Mutating a nanobody against the ribosomal silencing factor RsfS

The surface this nanobody covered was a set of strands bordered by helices and loops, on the ribosomal silencing factor RsfS from Acanthopleuribacteraceae. All structures and binding effects here were computed, and none was measured in a lab.

Target sequence: MHTEELLQFVISIAEEFKAVDLKTLHITEKCSFTDYFVIMTGTSTTHIQSIAEEITLRCKKAGHRPTDVEGMSKGEWTLIDFGDVVVHIFSAEKREFYNLEEIWKQIEAPDLDRELAVGQQVAER

Starting nanobody: QVQLQESGGGLVQAGGSLRLSCAASGSVPIPLAVTWYRQAPGKQREWVATMILGTVLLYASSVEGRFTLSRDNAKNTVYLQMNSLKPEDTAVYYCNLYIGNRNYWGQGTQVTVSS

Here is the predicted structure of the unmutated complex.
Amino acid sequence: MHTEELLQFVISIAEEFKAVDLKTLHITEKCSFTDYFVIMTGTSTTHIQSIAEEITLRCKKAGHRPTDVEGMSKGEWTLIDFGDVVVHIFSAEKREFYNLEEIWKQIEAPDLDRELAVGQQVAER
Amino acid sequence: QVQLQESGGGLVQAGGSLRLSCAASGSVPIPLAVTWYRQAPGKQREWVATMILGTVLLYASSVEGRFTLSRDNAKNTVYLQMNSLKPEDTAVYYCNLYIGNRNYWGQGTQVTVSS
């Protein structure tokens, strides 16, 4: 299964199991190993585990065994690593705490948030 | 409060290897990201590599295939193994932990690659 087919397959499973606020980050330009992060919220420990189990099971049946699965037993955050596609399923609290979407901005421009304050001050000169 | 210490820098011939360490002190939750940056004199700090949630490894294209991230959870330490070093890799290397919307920086360790 090609990366884009795997991505759409994962998305369709997550939507079927009512994952909340699903977002896809395309990261190929910054990383040569992983093309996409798929980020979503589960509404309970059981819901997070159920989504993760179904994604893992159906992808394995389709010939895509994950290389790593983390956090299943805790049920607050689960990571499923397929290589080209990495799936993150958070509780709402952990999604806000980790703020994974924001880390991408720092990787692209590591000092930009600090430089924004300096840039604004310099404009007054 | 999180404190970071980088170590393992030094002077090495081109083609050589170094292993940098980023050790965190205190009782620290799993960081969202552990990132290595480097800064050569007169240049902007550039991203080198990131470990996300202890498992996902990302590398800048300039170092991919030559640098490898790893961790030792018992020592609360992340390593950057740098192989096939080039003079262009000369810089101060900084470790960053991103936890709960906060960045924690070390003081940096100097890497100098002679031709």

Numbering runs sequentially along each chain, with no antibody scheme. Mutations are always in the binder, and each mutant was compared with the baseline, meaning the best design up to that point.

The first mutant was I52F, in CDR2, and predicted binding worsened. The isoleucine had rested against the target's F37 and W104. With phenylalanine the binder could not be placed reliably, so perhaps the rigid ring did not fit with the loop arranged as it was.

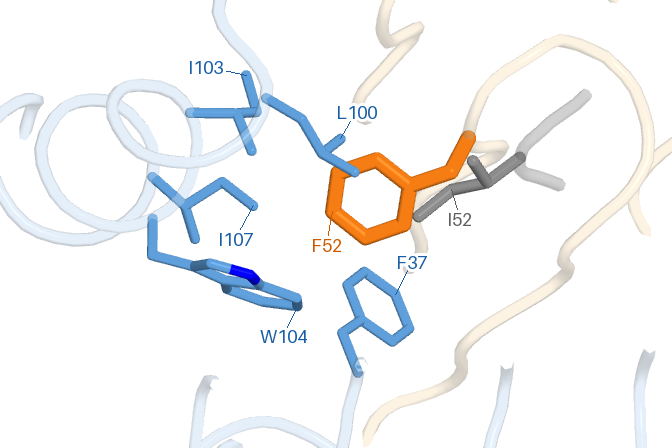
I52F near target F37, L100, I103 and W104, with the old side chain gray, the new one orange and target residues blue. Only one of the repeated predictions is pictured each time, with dashes for its possible hydrogen bonds; the description keeps to bonds found in a majority of the models.

V56L/N101D/N103L versus the baseline gave the predicted advantage to the baseline. In the binder, V56 had lain against target F37 and V86, N101 had hydrogen-bonded to target N99, and N103 had grazed target Q106. The mutant had no dependable pose, and the blame could not be divided among its mutations.

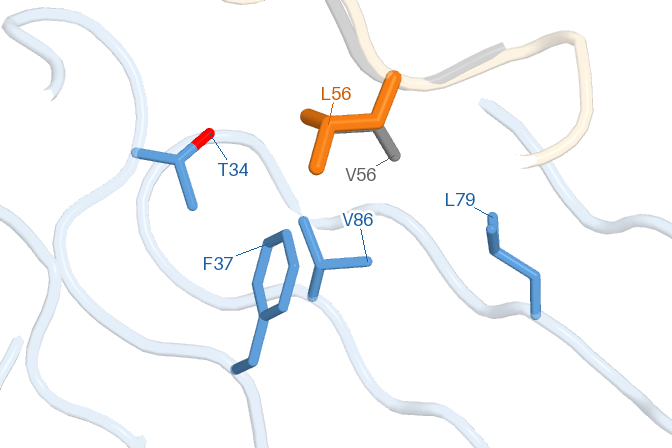
V56L, laid onto the earlier pose, beside target F37, L79 and V86.

The L58Y mutant's predicted affinity sank below the baseline. This CDR2 leucine had sat against target C31 and W104, and the tyrosine version found no clear way to dock. A longer ring with a polar tip may have been too much for that spot.

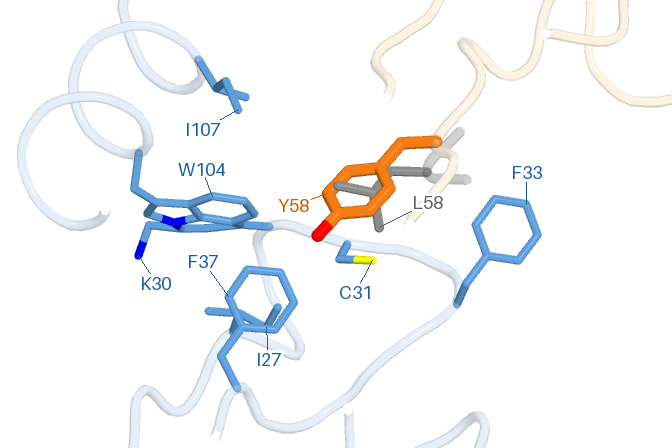
L58Y with target I27, C31 and W104.

N103D, in CDR3, appeared detrimental to binding in the model. The asparagine had only brushed target Q106, yet the mutant's placement became uncertain. An added negative charge may have been unwelcome on this acidic target, but so light a contact did not explain the result.

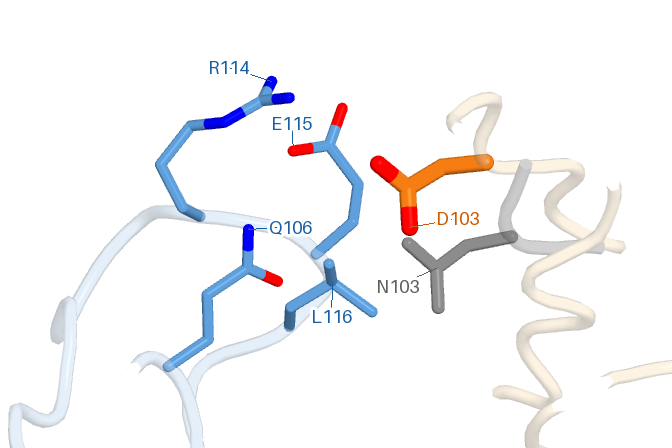
N103D with target Q106, R114 and E115.

With Y98W, recognition of the target was predicted to continue about unaltered. The binder's tyrosine, in CDR3, had leaned on I103 and Q106 of a target helix. Tryptophan kept those contacts and reached target E102 too, suggesting room for a larger ring but no reward for it. The starting design remained the baseline.

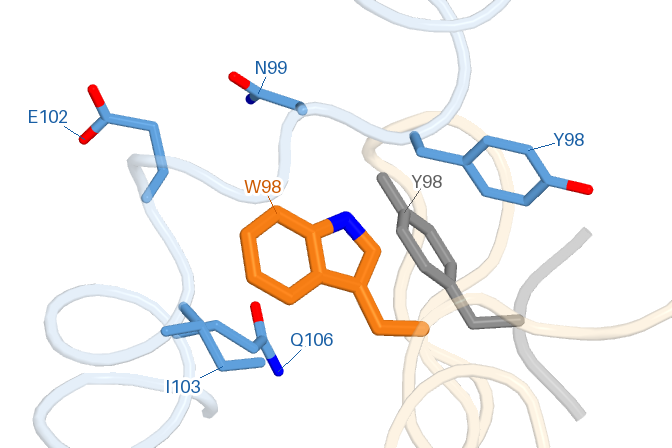
Y98W with target E102, I103 and Q106.

For I52D, the affinity prediction was an improvement over the baseline. Aspartate gave up the isoleucine's packing against target F37 and W104 and hydrogen-bonded to target H88. The binder shifted, bringing its framework W47 onto target C31 and W104 and its L53 onto target F90, while its L32 left target Y98, L100 and I103. The gain may have come from the new seating as much as from the hydrogen bond. I52D was carried forward.

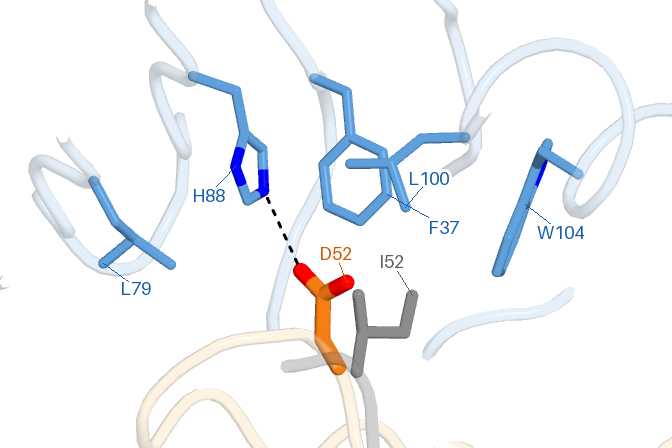
I52D with target F37, H88 and W104.

Next came R102G, in CDR3, and computed binding worsened. The arginine had just skimmed target V122, and glycine made no lasting contact. Elsewhere, binder D52 met target F37 and binder T55 lost a backbone hydrogen bond to target E70. Lost positive charge or a floppier loop could have been responsible, though the contacts did not settle it.

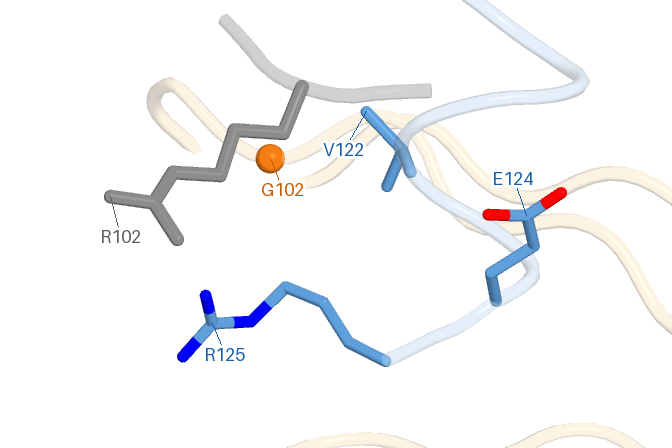
R102G with target V122, E124 and R125.

Between A33L/D52F/L53P and the baseline, the predicted advantage went to the mutant. In CDR1, the alanine had made no lasting contact, whereas leucine reached target W77 and Y98. Binder F52 traded the hydrogen bond to target H88 for packing against target F37, L100 and I103. Proline at 53 kept the leucine's contact with target W77 and exchanged target F90 and Y98 for L79 and H88. The pose moved again, and binder P31 also met target W77 and Y98.

Phenylalanine at 52 had scored poorly on its own, so its value probably depended on its neighbors, perhaps through proline reshaping CDR2. No mutation could take sole credit, and all three entered the baseline.

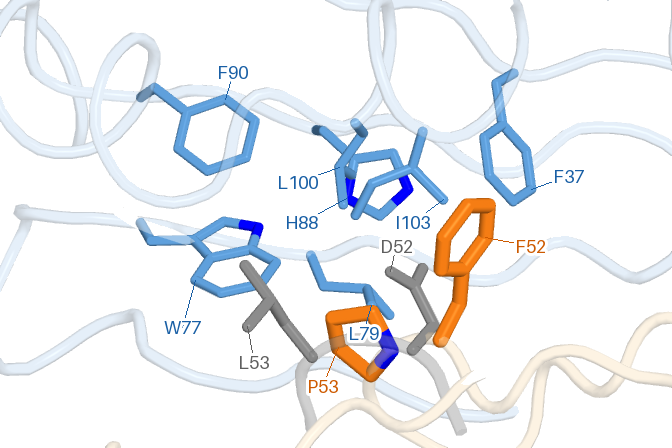
L53P and D52F with target F37, W77, L79, H88, L100 and I103.

The F52S mutant's modelled affinity fell far below the baseline. Serine kept none of the ring's contacts with target F37, L100 and I103. The binder shifted, and new contacts from its I99 to target Y98 and its R102 to target V118 did not compensate. In this version of the loop, position 52 seemed to need bulk to cover that hydrophobic patch.

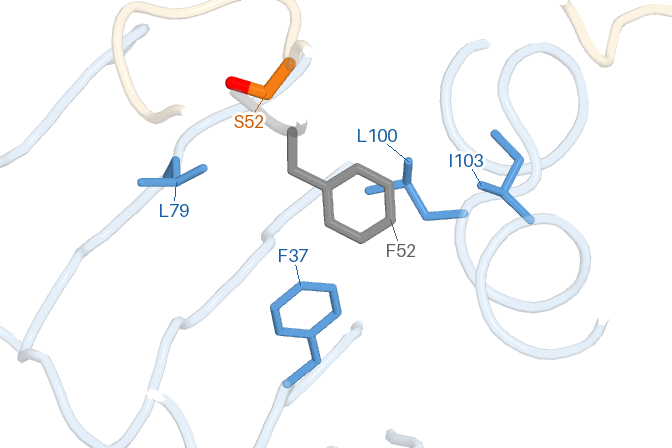
F52S with target F37, L79, L100 and I103.

P53G/Y98L/N103V appeared very damaging to predicted binding. Binder P53 had nestled against target W77, L79 and H88, binder Y98 against target N99, E102 and I103, and binder N103 had lightly met target Q106. No trustworthy pose emerged. Loosening CDR2 and removing an aromatic ring from CDR3 were both plausible causes.

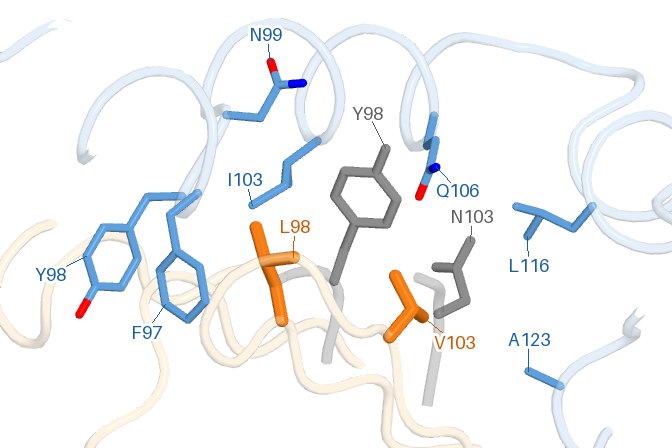
Y98L and N103V, laid onto the earlier pose, with target N99, I103 and Q106.

With V56F, in CDR2, recognition was predicted to improve greatly. Valine had touched target F37 and V86. Phenylalanine kept these, extended to target L79 and D81, and made a backbone hydrogen bond to target E70. As the pose adjusted, binder W47 regained contact with target C31 and W104 and binder L33 reached target I103, although binder I30 and P31 let go of target Y98. The ring probably covered a largely hydrophobic stretch of the strands that valine had only partly filled. V56F joined the baseline.

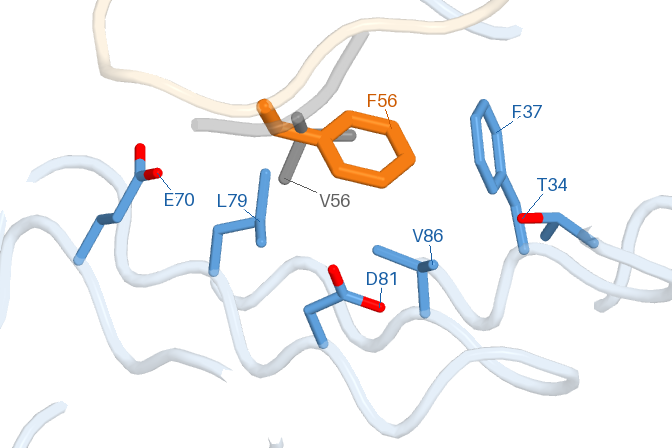
V56F, with the old binder laid onto the new pose, among target F37, E70, L79, D81 and V86.

The affinity prediction for L33G/L58N/Y98R was a steep decline from the baseline. Binder L33 had contacted target W77, Y98 and I103, binder L58 had contacted target I27, C31 and W104, and binder Y98 had lain along target N99, E102, I103 and Q106. The mutant could not be docked with any certainty, likely because it gave up hydrophobic packing in all three CDRs at once.

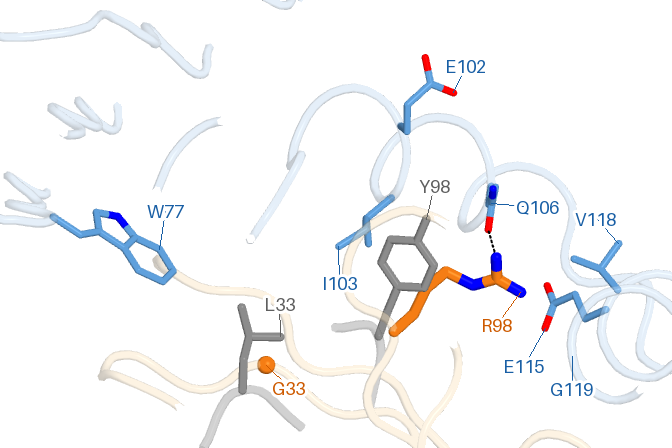
Y98R and L33G with target W77, E102, I103 and Q106.

Then came T35S/L58A/Y98D, and predicted binding became far worse. Binder T35 had been only marginally in contact with target I103. Alanine cut back the side chain that had met target I27, C31 and W104, and aspartate put a negative charge where the ring had lain beside target E102. Either might have done the damage, but with no reliable pose that remained a guess.

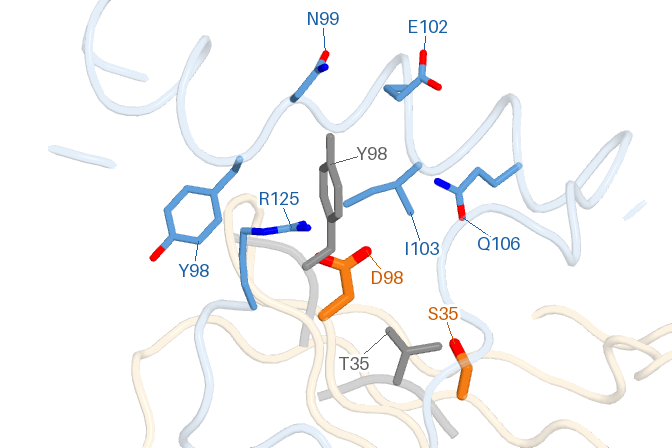
Y98D and T35S with target N99, E102, I103 and Q106.

F52L versus the baseline left the baseline far ahead in predicted binding. The phenylalanine by now spanned target F37, W77, H88 and L100, and leucine held on to F37 alone. Binder L33 also lost target I103, binder W47 lost target C31, and binder T55 lost its hydrogen bond to target D68. Being hydrophobic was apparently not enough here, and the ring's breadth may have steadied the surrounding contacts.

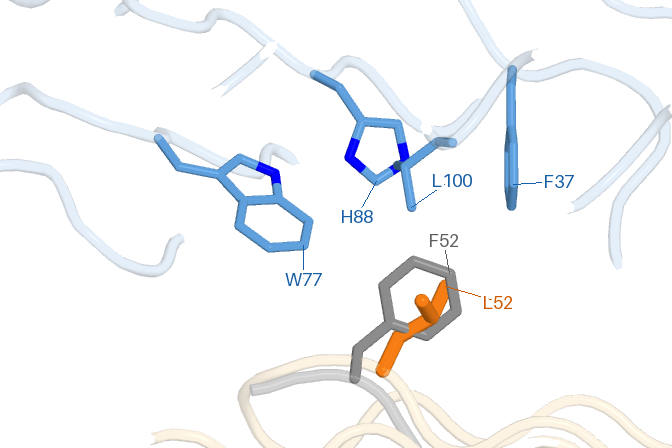
F52L with target F37, W77, H88 and L100.

The L33Y/G54D/I99E mutant's computed affinity dropped far below the baseline. Tyrosine at 33 kept the leucine's partners, added target L100 and hydrogen-bonded to the backbone of target Y98. However, aspartate at 54 brought a negative charge to the fringe of target E70 and W77, and glutamate at 99 lost the isoleucine's contact with target F97. The pose shifted, taking binder W47 off target C31 and W104. The new acids were reasonable suspects, but the tyrosine could also have pushed the binder out of place.

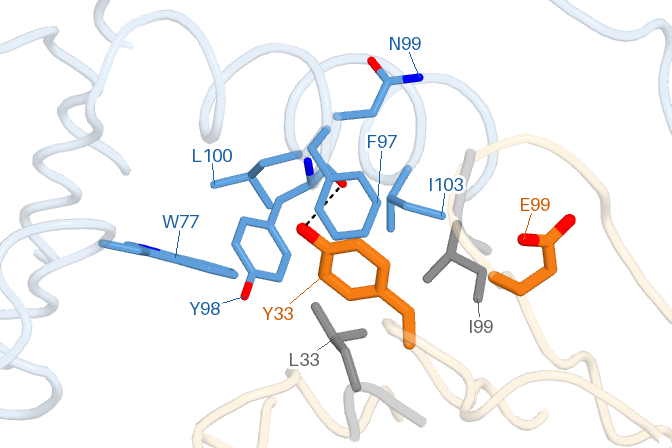
L33Y and I99E with target W77, F97, Y98, L100 and I103.

F56L/L58P/Y98E appeared severely detrimental to modelled binding. It removed the binder's ring over target F37, L79, D81 and V86, put proline in place of the leucine by target C31 and W104, and replaced the ring beside target E102 with an acid. The complex no longer had a well-defined pose, and any of these changes could have contributed.

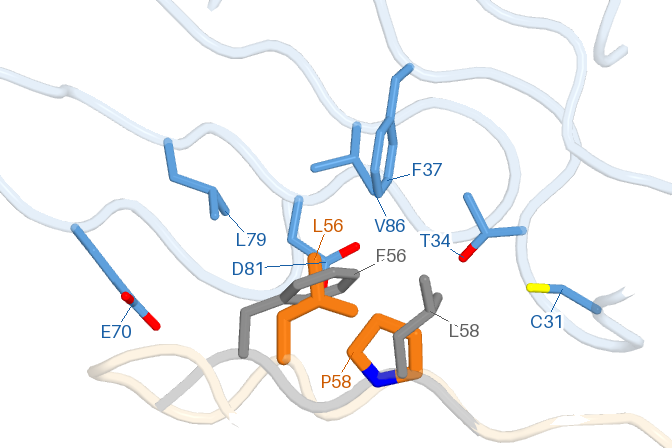
F56L and L58P, laid onto the earlier pose, with target C31, F37, L79 and V86.

With I99V, in CDR3, recognition was expected to stay about the same. Valine kept the isoleucine's contact with target F97 and also met target Y98. Binder I30 and P31 returned to target Y98, while binder T55 and F56 lost their hydrogen bonds to target E70. The gains and losses may have cancelled, and the baseline kept its isoleucine.

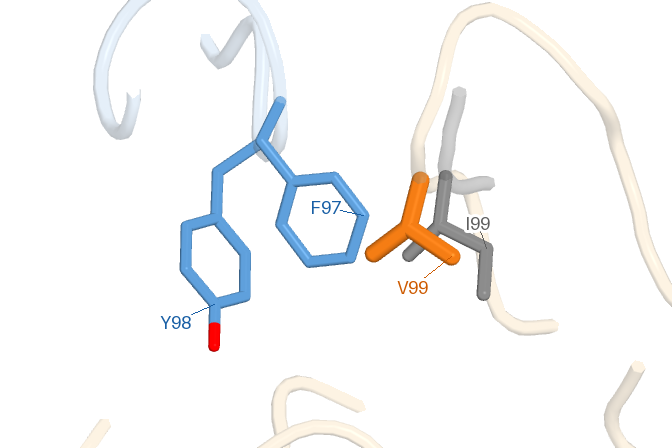
I99V with target F97 and Y98.

For F56E, the affinity prediction was a large decline from the baseline. Glutamate still touched target V86 and hydrogen-bonded to target T34, but it lost the ring's packing against target F37 and L79 and sat close to the like-charged target D81. The binder shifted, and its L33, Y37 and W47 lost target I103, I107 and C31, respectively. Lost hydrophobic cover and charge repulsion probably both counted.

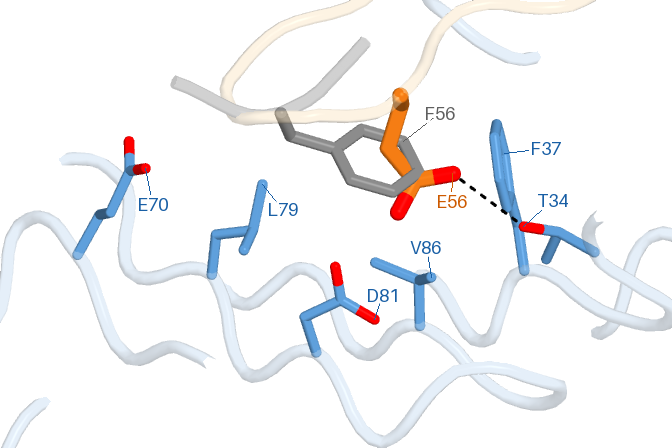
F56E with target T34, F37, L79, D81 and V86.

The best design overall was therefore the baseline established by V56F. It differed from the start by A33L/I52F/L53P/V56F, had a confidently modelled interface, and was predicted to bind far better.

Final nanobody: QVQLQESGGGLVQAGGSLRLSCAASGSVPIPLLVTWYRQAPGKQREWVATMFPGTFLLYASSVEGRFTLSRDNAKNTVYLQMNSLKPEDTAVYYCNLYIGNRNYWGQGTQVTVSS

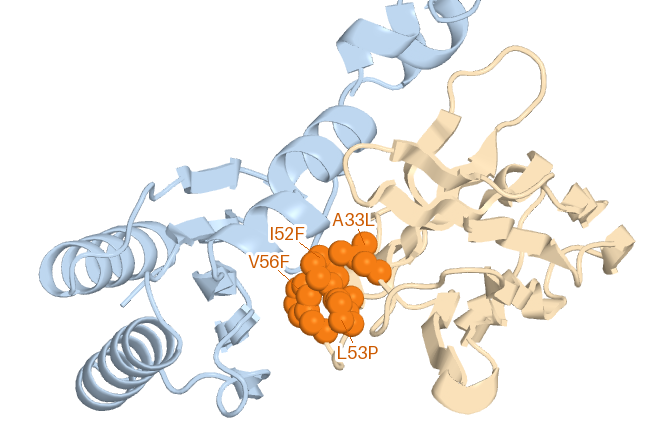
The whole final complex, with the target pale blue, the binder pale orange and side chains that differ from the start as orange spheres.

For this target, the predictions favored two aromatic rings in CDR2, with binder F56 over target F37, L79 and V86, and binder F52 among target F37, W77, H88 and L100. Single mutations supported both. F52 was favored only in the company of binder L33 and P53, which lay against target W77 and Y98 but were never tested singly.

Around that core, the models favored leucine at binder 58, alongside framework W47, to cover target C31 and W104. Either tyrosine or tryptophan served at binder 98 against the helix carrying target I103, and either isoleucine or valine at binder 99 against target F97. Hydrogen bonds from binder T55, N101 and N103 edged the final interface, though their individual worth was not established.

The predictions argued against shrinking F52 once L33 and P53 were present, against tyrosine at binder 58, and against glycine in place of binder R102. Every mutant that replaced binder Y98 with a nonaromatic residue also fared poorly, always with other mutations present. Acids were mostly best avoided, most clearly at binder 56 next to target D81. The exception was D52, which had a hydrogen-bonding partner in target H88.